User: What is the target?

Advisor: It is a calcium-binding protein from Bacillaceae, possibly a single domain of a larger chain.

User: The binder is a nanobody, and these are the sequences.

Target: MLNITKDLTDEFDIGRNWISIIQESVTFPFKAEVGDWQEWGSPVQEGDQVKVHRIDDFYDNLYGLIVNTRLGRKKYHLPLVDLEPIDLSKEQAAVIDDYKVWFSNR

Starting nanobody: EVQLVESGGGQVETGGSLRLSCQASGSLSSLQFVAWFRQRPGKEREFVATIEIIDGSTTYGSSVKGRFTISRDNAKSTVYLQMNSLKPEDTAVYYCYAFQRFSVSWGQGTQVTVSS

Predicted starting complex, target first:
Amino acid sequence: MLNITKDLTDEFDIGRNWISIIQESVTFPFKAEVGDWQEWGSPVQEGDQVKVHRIDDFYDNLYGLIVNTRLGRKKYHLPLVDLEPIDLSKEQAAVIDDYKVWFSNR
Amino acid sequence: EVQLVESGGGQVETGGSLRLSCQASGSLSSLQFVAWFRQRPGKEREFVATIEIIDGSTTYGSSVKGRFTISRDNAKSTVYLQMNSLKPEDTAVYYCYAFQRFSVSWGQGTQVTVSS
């Protein structure tokens, strides 16, 4: 795991640094499967496969990094933590997993 | 998709105050959070403040913490940014941003100019 947080004290600065790390380390676009979170009539459902095109230049303390995705022809903005990459290399998927671990323990 | 309209921008002297408004086309309760961003001349867009709709909690960028306050009026479907102790560095176009889990919306922006 990269030492991403040692010199950063503001959660938003750390979250924004993750944007740079992921953009430099992960090939876009990539495919991901939507995780199980839906409680009511959502247009995006558990198990849907989306193509992740980019990360929004924004970090939210409740939802984390938001990614721009497509499900077929429709565009959706989803929290990255709700997605499981399915066509990234082991090394690239590990970067996403490291982000998720940081977000869970932040 | 929710529509957002910012207002309240303008010119003010250093040390002054302004209040920005962001009116949403629908109920705020349909949103997860509303945020303010700004783009200073020659700089990338940067985070200013967020209000989480479900619990009203707020978060601020380090450069504005203590000087800016984000708030909301659910009856008017409006989110505000109260900007106090303004500095020339706060000169920027300020944008309202709304996240509803599956879509985002941006306003067109409102100019804030802080003169020396």

What does the site look like?

Advisor: With each chain numbered sequentially, not by an antibody scheme, the site centers on a target loop from Asp56 to Tyr63 that mixes acidic and aromatic side chains. Around it lie the strand residues Ile66 and Tyr76 to Pro79, the loop residues Trp37, Glu39 and Pro43, and the helical residues Phe12, Arg16 and Asp82.

All structures and outcomes here are computed predictions, with no experimental check. Each variant is built on and compared with the incumbent, the best design so far. At first that is the starting nanobody, which the prediction cannot place reliably on the target.

User: What does Phe99→Tyr do in the nanobody's CDR3?

Advisor: It is predicted to be deleterious. The edit adds a hydroxyl to the ring, but neither version has a dependable binding position, so there are no contacts to explain the decline.

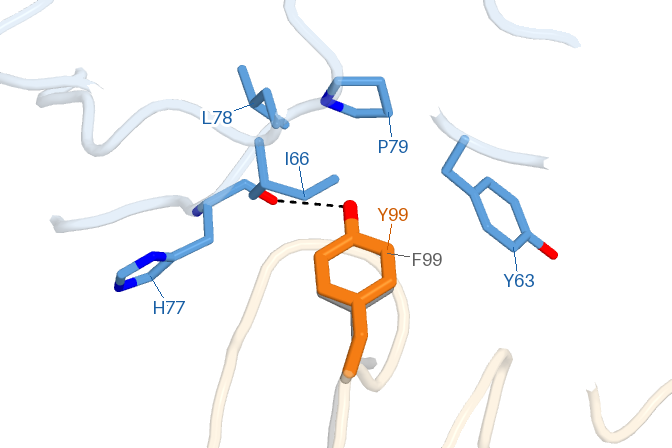
Phe99→Tyr with target Tyr63, Ile66 and His77 to Pro79, showing the old side chain in gray, the new one in orange and target residues in blue. In every panel, a dashed line is a polar contact in that particular model; the description keeps to bonds found in a majority of the models.

User: What about Thr59→Ala/Phe102→Ile/Ser103→Gln?

Advisor: Predicted binding is reduced. The variant trims a CDR2 side chain, swaps a CDR3 ring for a branched aliphatic group and lengthens its polar neighbor. The placement stays uncertain, and no single edit can be blamed.

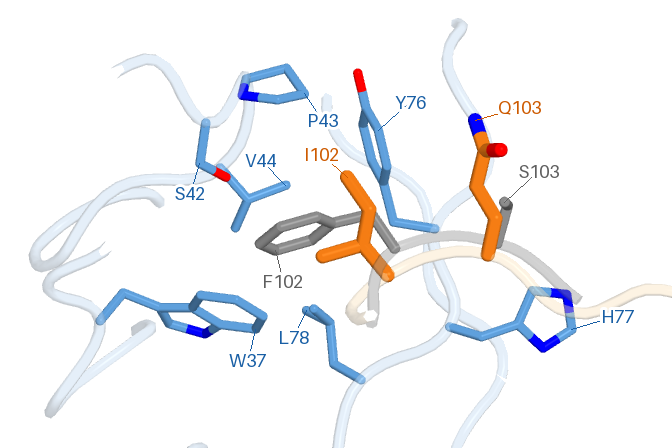
Phe102→Ile and Ser103→Gln with target Trp37, Pro43 and Tyr76 to Leu78.

User: And Gln32→Glu/Glu52→Gln/Ile54→Ala?

Advisor: This combination is predicted to be deleterious too. In effect it moves a negative charge from CDR2 to CDR1 and shrinks a hydrophobic CDR2 residue. Without a credible model of the complex, the cause remains open.

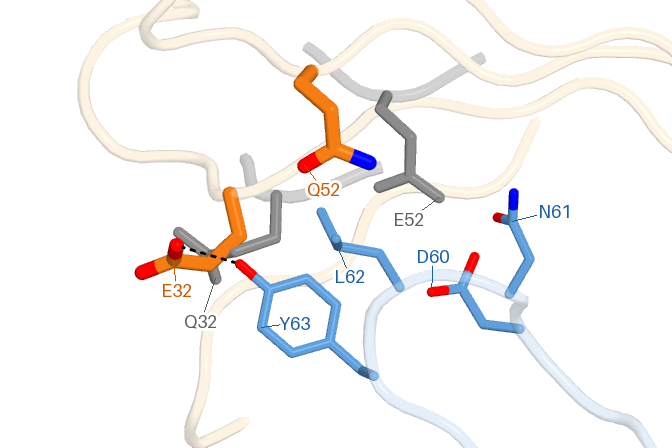
Glu52→Gln and Gln32→Glu with target Asp60 to Tyr63.

User: How does Val104→Leu fare?

Advisor: It reduces predicted binding. The slightly longer hydrophobic side chain in CDR3 leaves the nanobody without a settled position, so the result has no structural explanation.

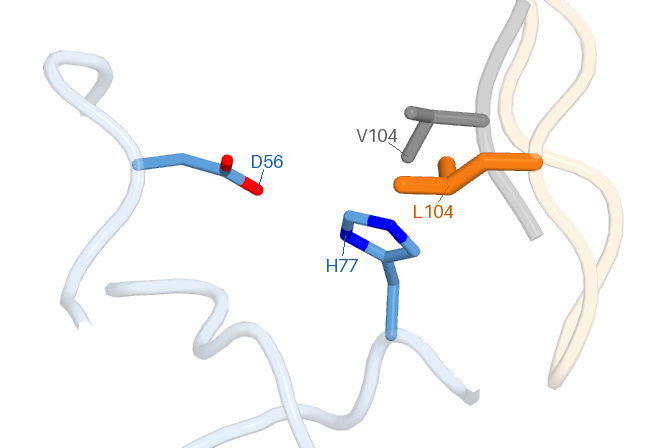
Val104→Leu with target Asp56 and His77.

User: What happens with Phe33→Leu?

Advisor: Predicted binding is reduced. Exchanging this CDR1 ring for a fairly bulky aliphatic group yields no trustworthy interface to inspect. The starting sequence remains the incumbent.

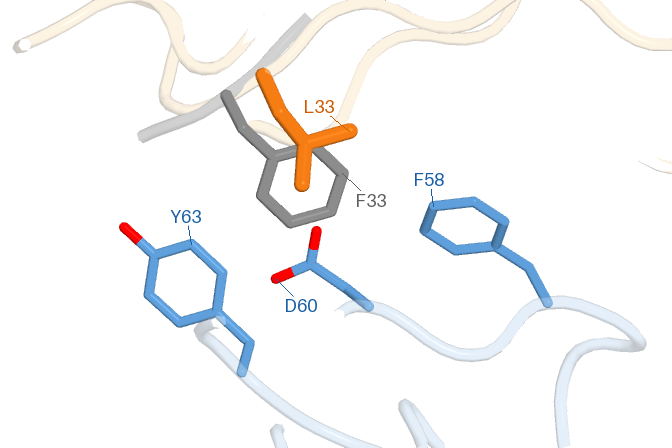
Phe33→Leu with target Phe58, Asp60 and Tyr63.

User: What about Gln32→Ser/Phe33→Ser/Phe102→Pro?

Advisor: Predicted binding is greatly improved, and this variant becomes the incumbent. The nanobody now takes a well-defined position. In CDR1, Ser32 and Ser33 both hydrogen-bond to target Asp60, and Ser32 also rests against target Tyr63. In CDR3, Pro102 sits against the target's Pro43, Val44 and Tyr76, while its backbone hydrogen-bonds to the backbone of target His77.

Short hydroxyl side chains suit a close approach to a carboxylate, and proline restricts the backbone, which may hold CDR3 beside the target strand. These are inferences, and since the edits arrive together, none can take the credit alone.

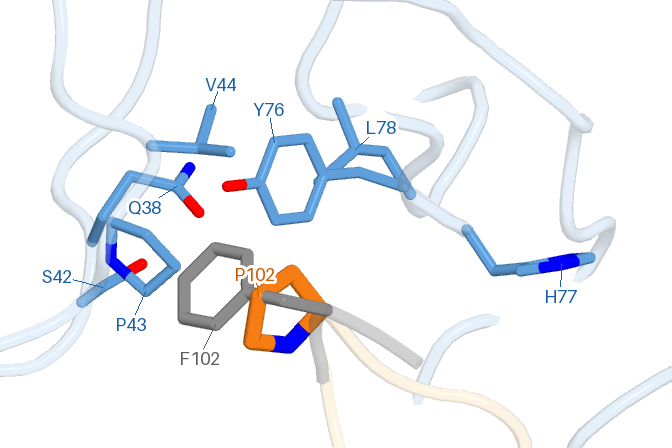
Phe102→Pro with target Ser42 to Val44 and Tyr76 to Leu78.

User: What does Pro102→Tyr do?

Advisor: It is predicted to be strongly deleterious. Tyrosine touches the target's Ser42, Pro43 and Leu78, but gives up Val44, Tyr76 and the backbone hydrogen bond to His77. Nearby, binder Phe99 loses target His77, and binder Arg101 loses both its packing on target Pro79 and its salt bridge to target Asp82. This single edit suggests that the compact, rigid proline helps seat its CDR3 neighbors as well.

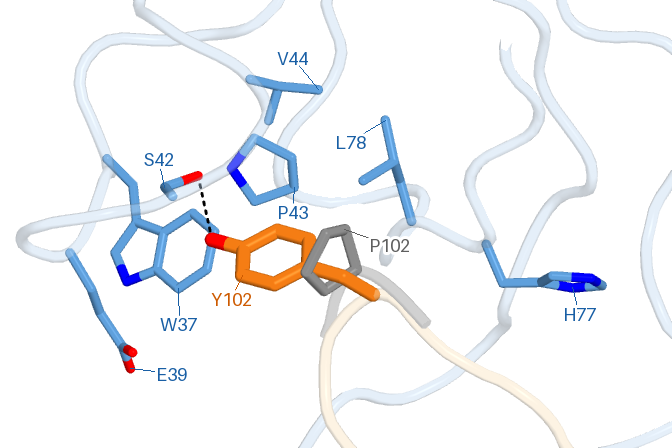
Pro102→Tyr with target Ser42 to Val44, His77 and Leu78.

User: And Ser32→Lys/Pro102→Phe?

Advisor: Predicted binding is reduced. Phe102 keeps the backbone bond to target His77 and spreads over more of the target, reaching Trp37, Ser42 and Leu78. Lys32, though, only grazes target Leu62 and Tyr63. Despite its positive charge it does not pair with target Asp60, and binder Ser33 loses its bond to that residue too.

The nanobody shifts, picking up contacts at the target's Leu8, Thr9 and Arg16 while binder Glu52 lets go of target Asn61. The new contacts apparently do not make up for the lost ones, although the two edits cannot be separated.

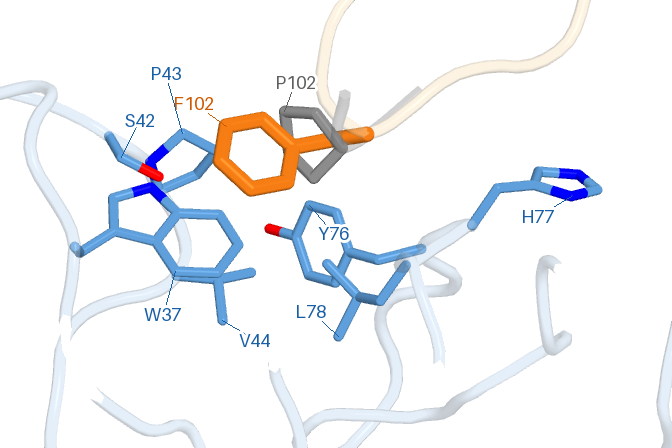
Pro102→Phe with target Trp37, Ser42 to Val44 and Tyr76 to Leu78.

User: How about Asp55→Gly/Phe99→Met/Pro102→Phe?

Advisor: There is a large reduction in predicted binding. Position 55 in CDR2 has no consistent target contact before or after. Met99 retains the target's Tyr63 and Ile66 but loses Asp60 and His77, perhaps because a flexible chain covers this surface less well than a flat ring. Phe102 keeps the backbone bond to target His77 but leaves Val44 and Tyr76. Binder Arg101 also comes off target Pro79, and binder Glu52 loses its bond to target Asn61. Any of the edits could contribute.

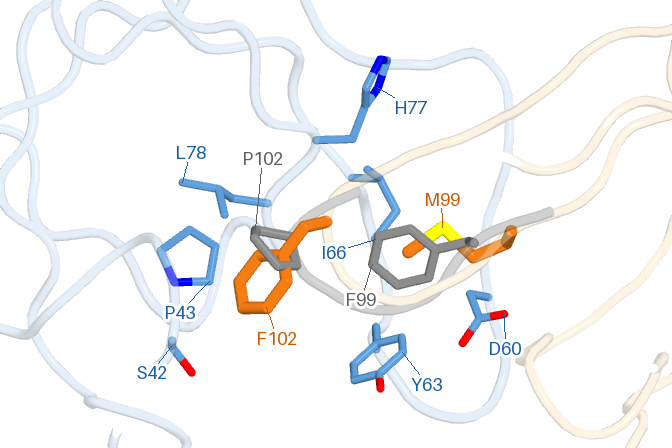
Pro102→Phe and Phe99→Met with target Pro43, Asp60, Tyr63, Ile66 and His77.

User: What comes of Ala35→Leu/Arg101→Leu/Ser103→Gly?

Advisor: The set is predicted to be highly deleterious, and the nanobody no longer has a reliable placement. In the incumbent, CDR1's Ala35 lies against target Phe58, and Ser103 only brushes target His77. Arg101 lies along the target's Tyr63 and Pro79 and forms a salt bridge with Asp82. Leucine might crowd Phe58 from position 35 and cannot make a salt bridge at 101, while glycine may loosen CDR3. Which matters most is unresolved.

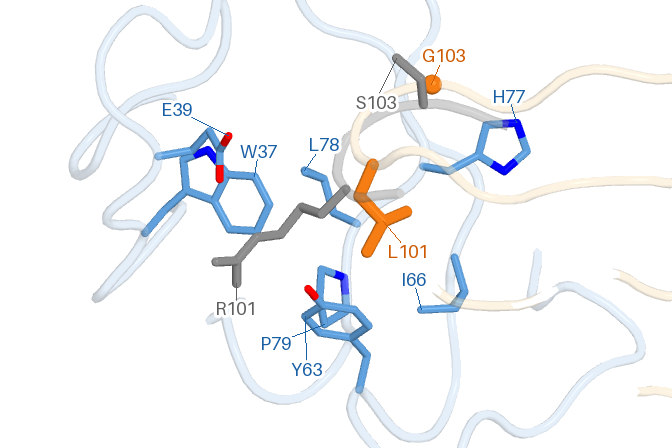
Arg101→Leu and Ser103→Gly with target Trp37, Glu39, Tyr63, His77 and Pro79.

User: And Arg101→Phe/Pro102→Ala?

Advisor: Predicted binding is sharply reduced, again with no dependable complex. Phenylalanine offers packing surface but no charge for target Asp82, and alanine lacks the ring that rests against target Pro43 and Tyr76. Both variants that remove Arg101 lose the defined position, which suggests the arginine matters, though neither changes it alone.

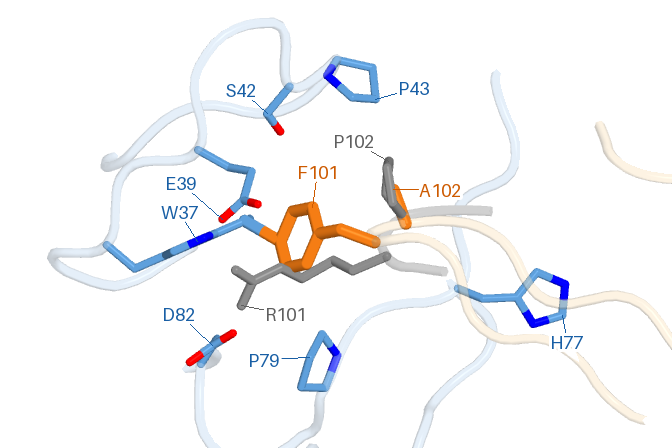
Arg101→Phe and Pro102→Ala with target Trp37, Glu39, Pro43, His77, Pro79 and Asp82.

User: What does Glu52→Gln do by itself?

Advisor: It is predicted to be strongly beneficial, giving a new incumbent. In CDR2, Glu52 packs against target Asn61 and hydrogen-bonds to its backbone, but also places a negative charge near target Asp60. Glutamine has nearly the same shape and keeps both Asn61 interactions, so relief of charge repulsion is the likely reason for the gain.

The same edit is part of the earlier variant with Gln32→Glu and Ile54→Ala, where predicted binding is reduced. Its value presumably depends on the accompanying edits and on having an interface to refine.

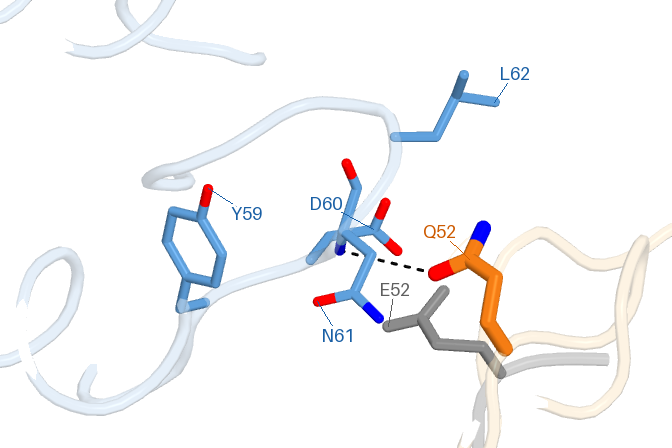
Glu52→Gln with target Tyr59 to Leu62.

User: How does Tyr97→Ser fare?

Advisor: Predicted binding is much reduced. Tyr97, at the base of CDR3, packs against target Phe58. Serine still touches that ring, and binder Phe99 now reaches it, but binder Ser33 and Thr50 lose contact with it. Binder Gln52 also loses its bond to the backbone of target Asn61. The large tyrosine seems to support the whole pocket around Phe58.

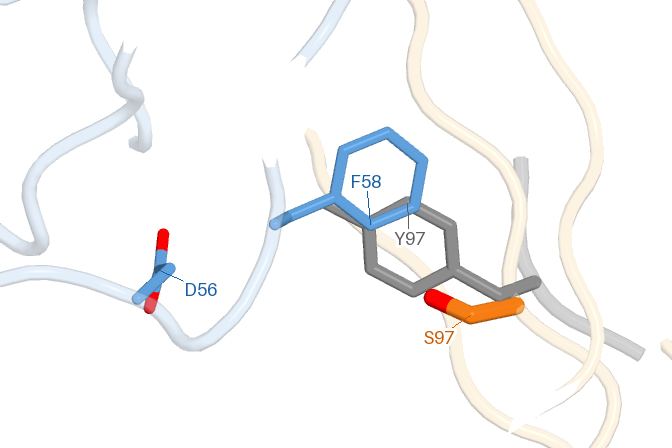
Tyr97→Ser with target Asp56 and Phe58.

User: What about Tyr97→Glu?

Advisor: That is also predicted to be strongly deleterious. Glutamate gives up the packing on target Phe58 and brings a negative charge close to target Asp56, while binder Ser33 again loses Phe58. Repulsion may add to the cost, but since neutral serine also fares badly, the missing ring is the likelier common cause.

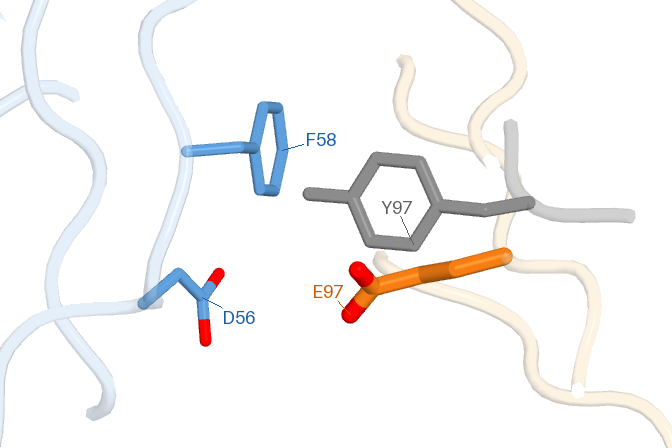
Tyr97→Glu with target Asp56 and Phe58.

User: And Ser32→Gly?

Advisor: A large drop in binding is predicted. Glycine loses the hydrogen bond to target Asp60 and the contact with Tyr63, keeping only a faint touch on Leu62. The nanobody moves: binder Pro102 picks up target Val44, but binder Ser33 and Ala35 leave target Phe58, and framework Phe37 leaves target Asp57. Smallness alone is evidently not enough here. Together with the lysine variant, this suggests that the serine hydroxyl helps fix the nanobody's position.

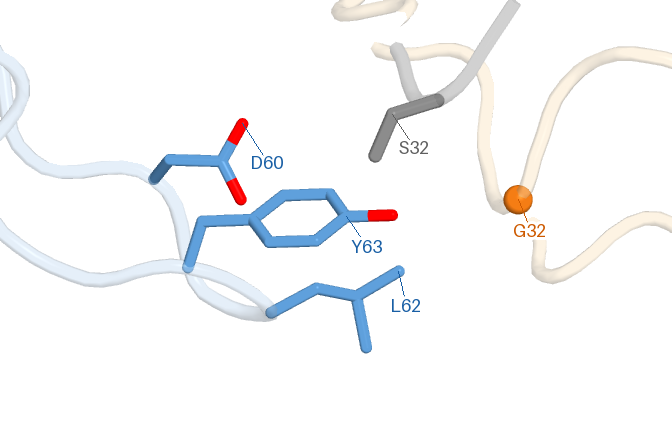
Ser32→Gly with target Asp60, Leu62 and Tyr63.

User: What happens with Thr59→Pro/Phe99→Tyr?

Advisor: Predicted binding is improved, and the variant becomes the incumbent. Pro59 packs on target Phe12, as threonine does, and may stiffen the end of CDR2. Tyr99 no longer touches target Asp60, but keeps Tyr63, Ile66 and His77 and adds a hydrogen bond to the His77 backbone.

In CDR2, Gln52 gains a bond to the backbone of target Tyr59 and packs on target Asp60, while Asp55 gains a bond to target Asn61. Binder Arg101 loses some packing on target Glu39. The extra hydrogen bonds may explain the gain, but neither edit is isolated here. Phe99→Tyr alone is predicted to be deleterious in the starting sequence, so any benefit from it depends on context.

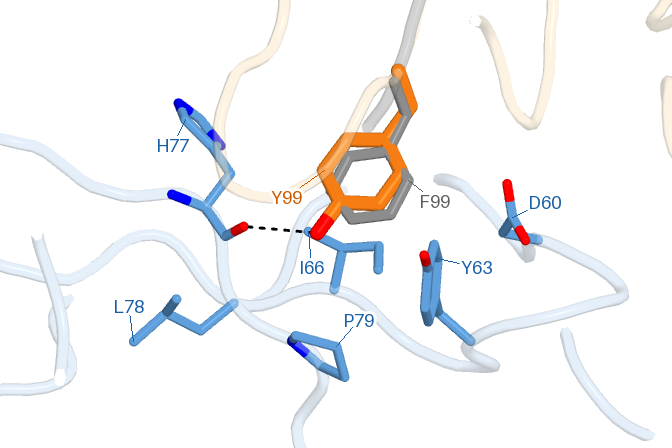
Phe99→Tyr with target Asp60, Tyr63, Ile66 and His77 to Pro79.

User: Which design is best overall?

Advisor: The current incumbent, which carries Gln32→Ser/Phe33→Ser/Glu52→Gln/Thr59→Pro/Phe99→Tyr/Phe102→Pro. Its predicted binding is greatly improved over the start, and its interface is modelled with confidence.

Final nanobody: EVQLVESGGGQVETGGSLRLSCQASGSLSSLSSVAWFRQRPGKEREFVATIQIIDGSTPYGSSVKGRFTISRDNAKSTVYLQMNSLKPEDTAVYYCYAYQRPSVSWGQGTQVTVSS

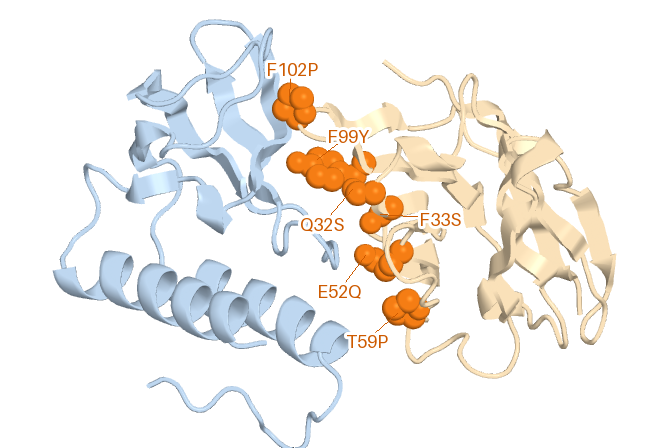
The whole final complex, with the target in pale blue, the binder in pale orange and the side chains that differ from the start as orange spheres.

User: So what does this target want from a binder?

Advisor: The predictions favor a pocket around target Phe58, formed by aromatic Tyr97, framework Phe37 and Phe47, and the smaller Ser33, Ala35 and Thr50. Binder Phe47, Thr50 and Pro59 also cover target Phe12. Beside target Asp60, they favor neutral hydrogen-bonding side chains: serines at binder positions 32 and 33, and glutamine at 52, which joins binder Asp55 and Ser57 in holding target Asn61.

In CDR3, they favor an aromatic ring at 99 against the target's Tyr63, Ile66 and His77, arginine at 101 to bridge to its Glu39 and Asp82, and proline at 102 beside its Pro43 and Tyr76, with a backbone bond to His77.

They disfavor acidic side chains at binder positions 52 and 97, removing the ring at 97, removing the hydroxyl at 32, and placing a bulky aromatic at 102. Hydrophobic replacements for Arg101 also look unfavorable, though that evidence comes only from combined edits.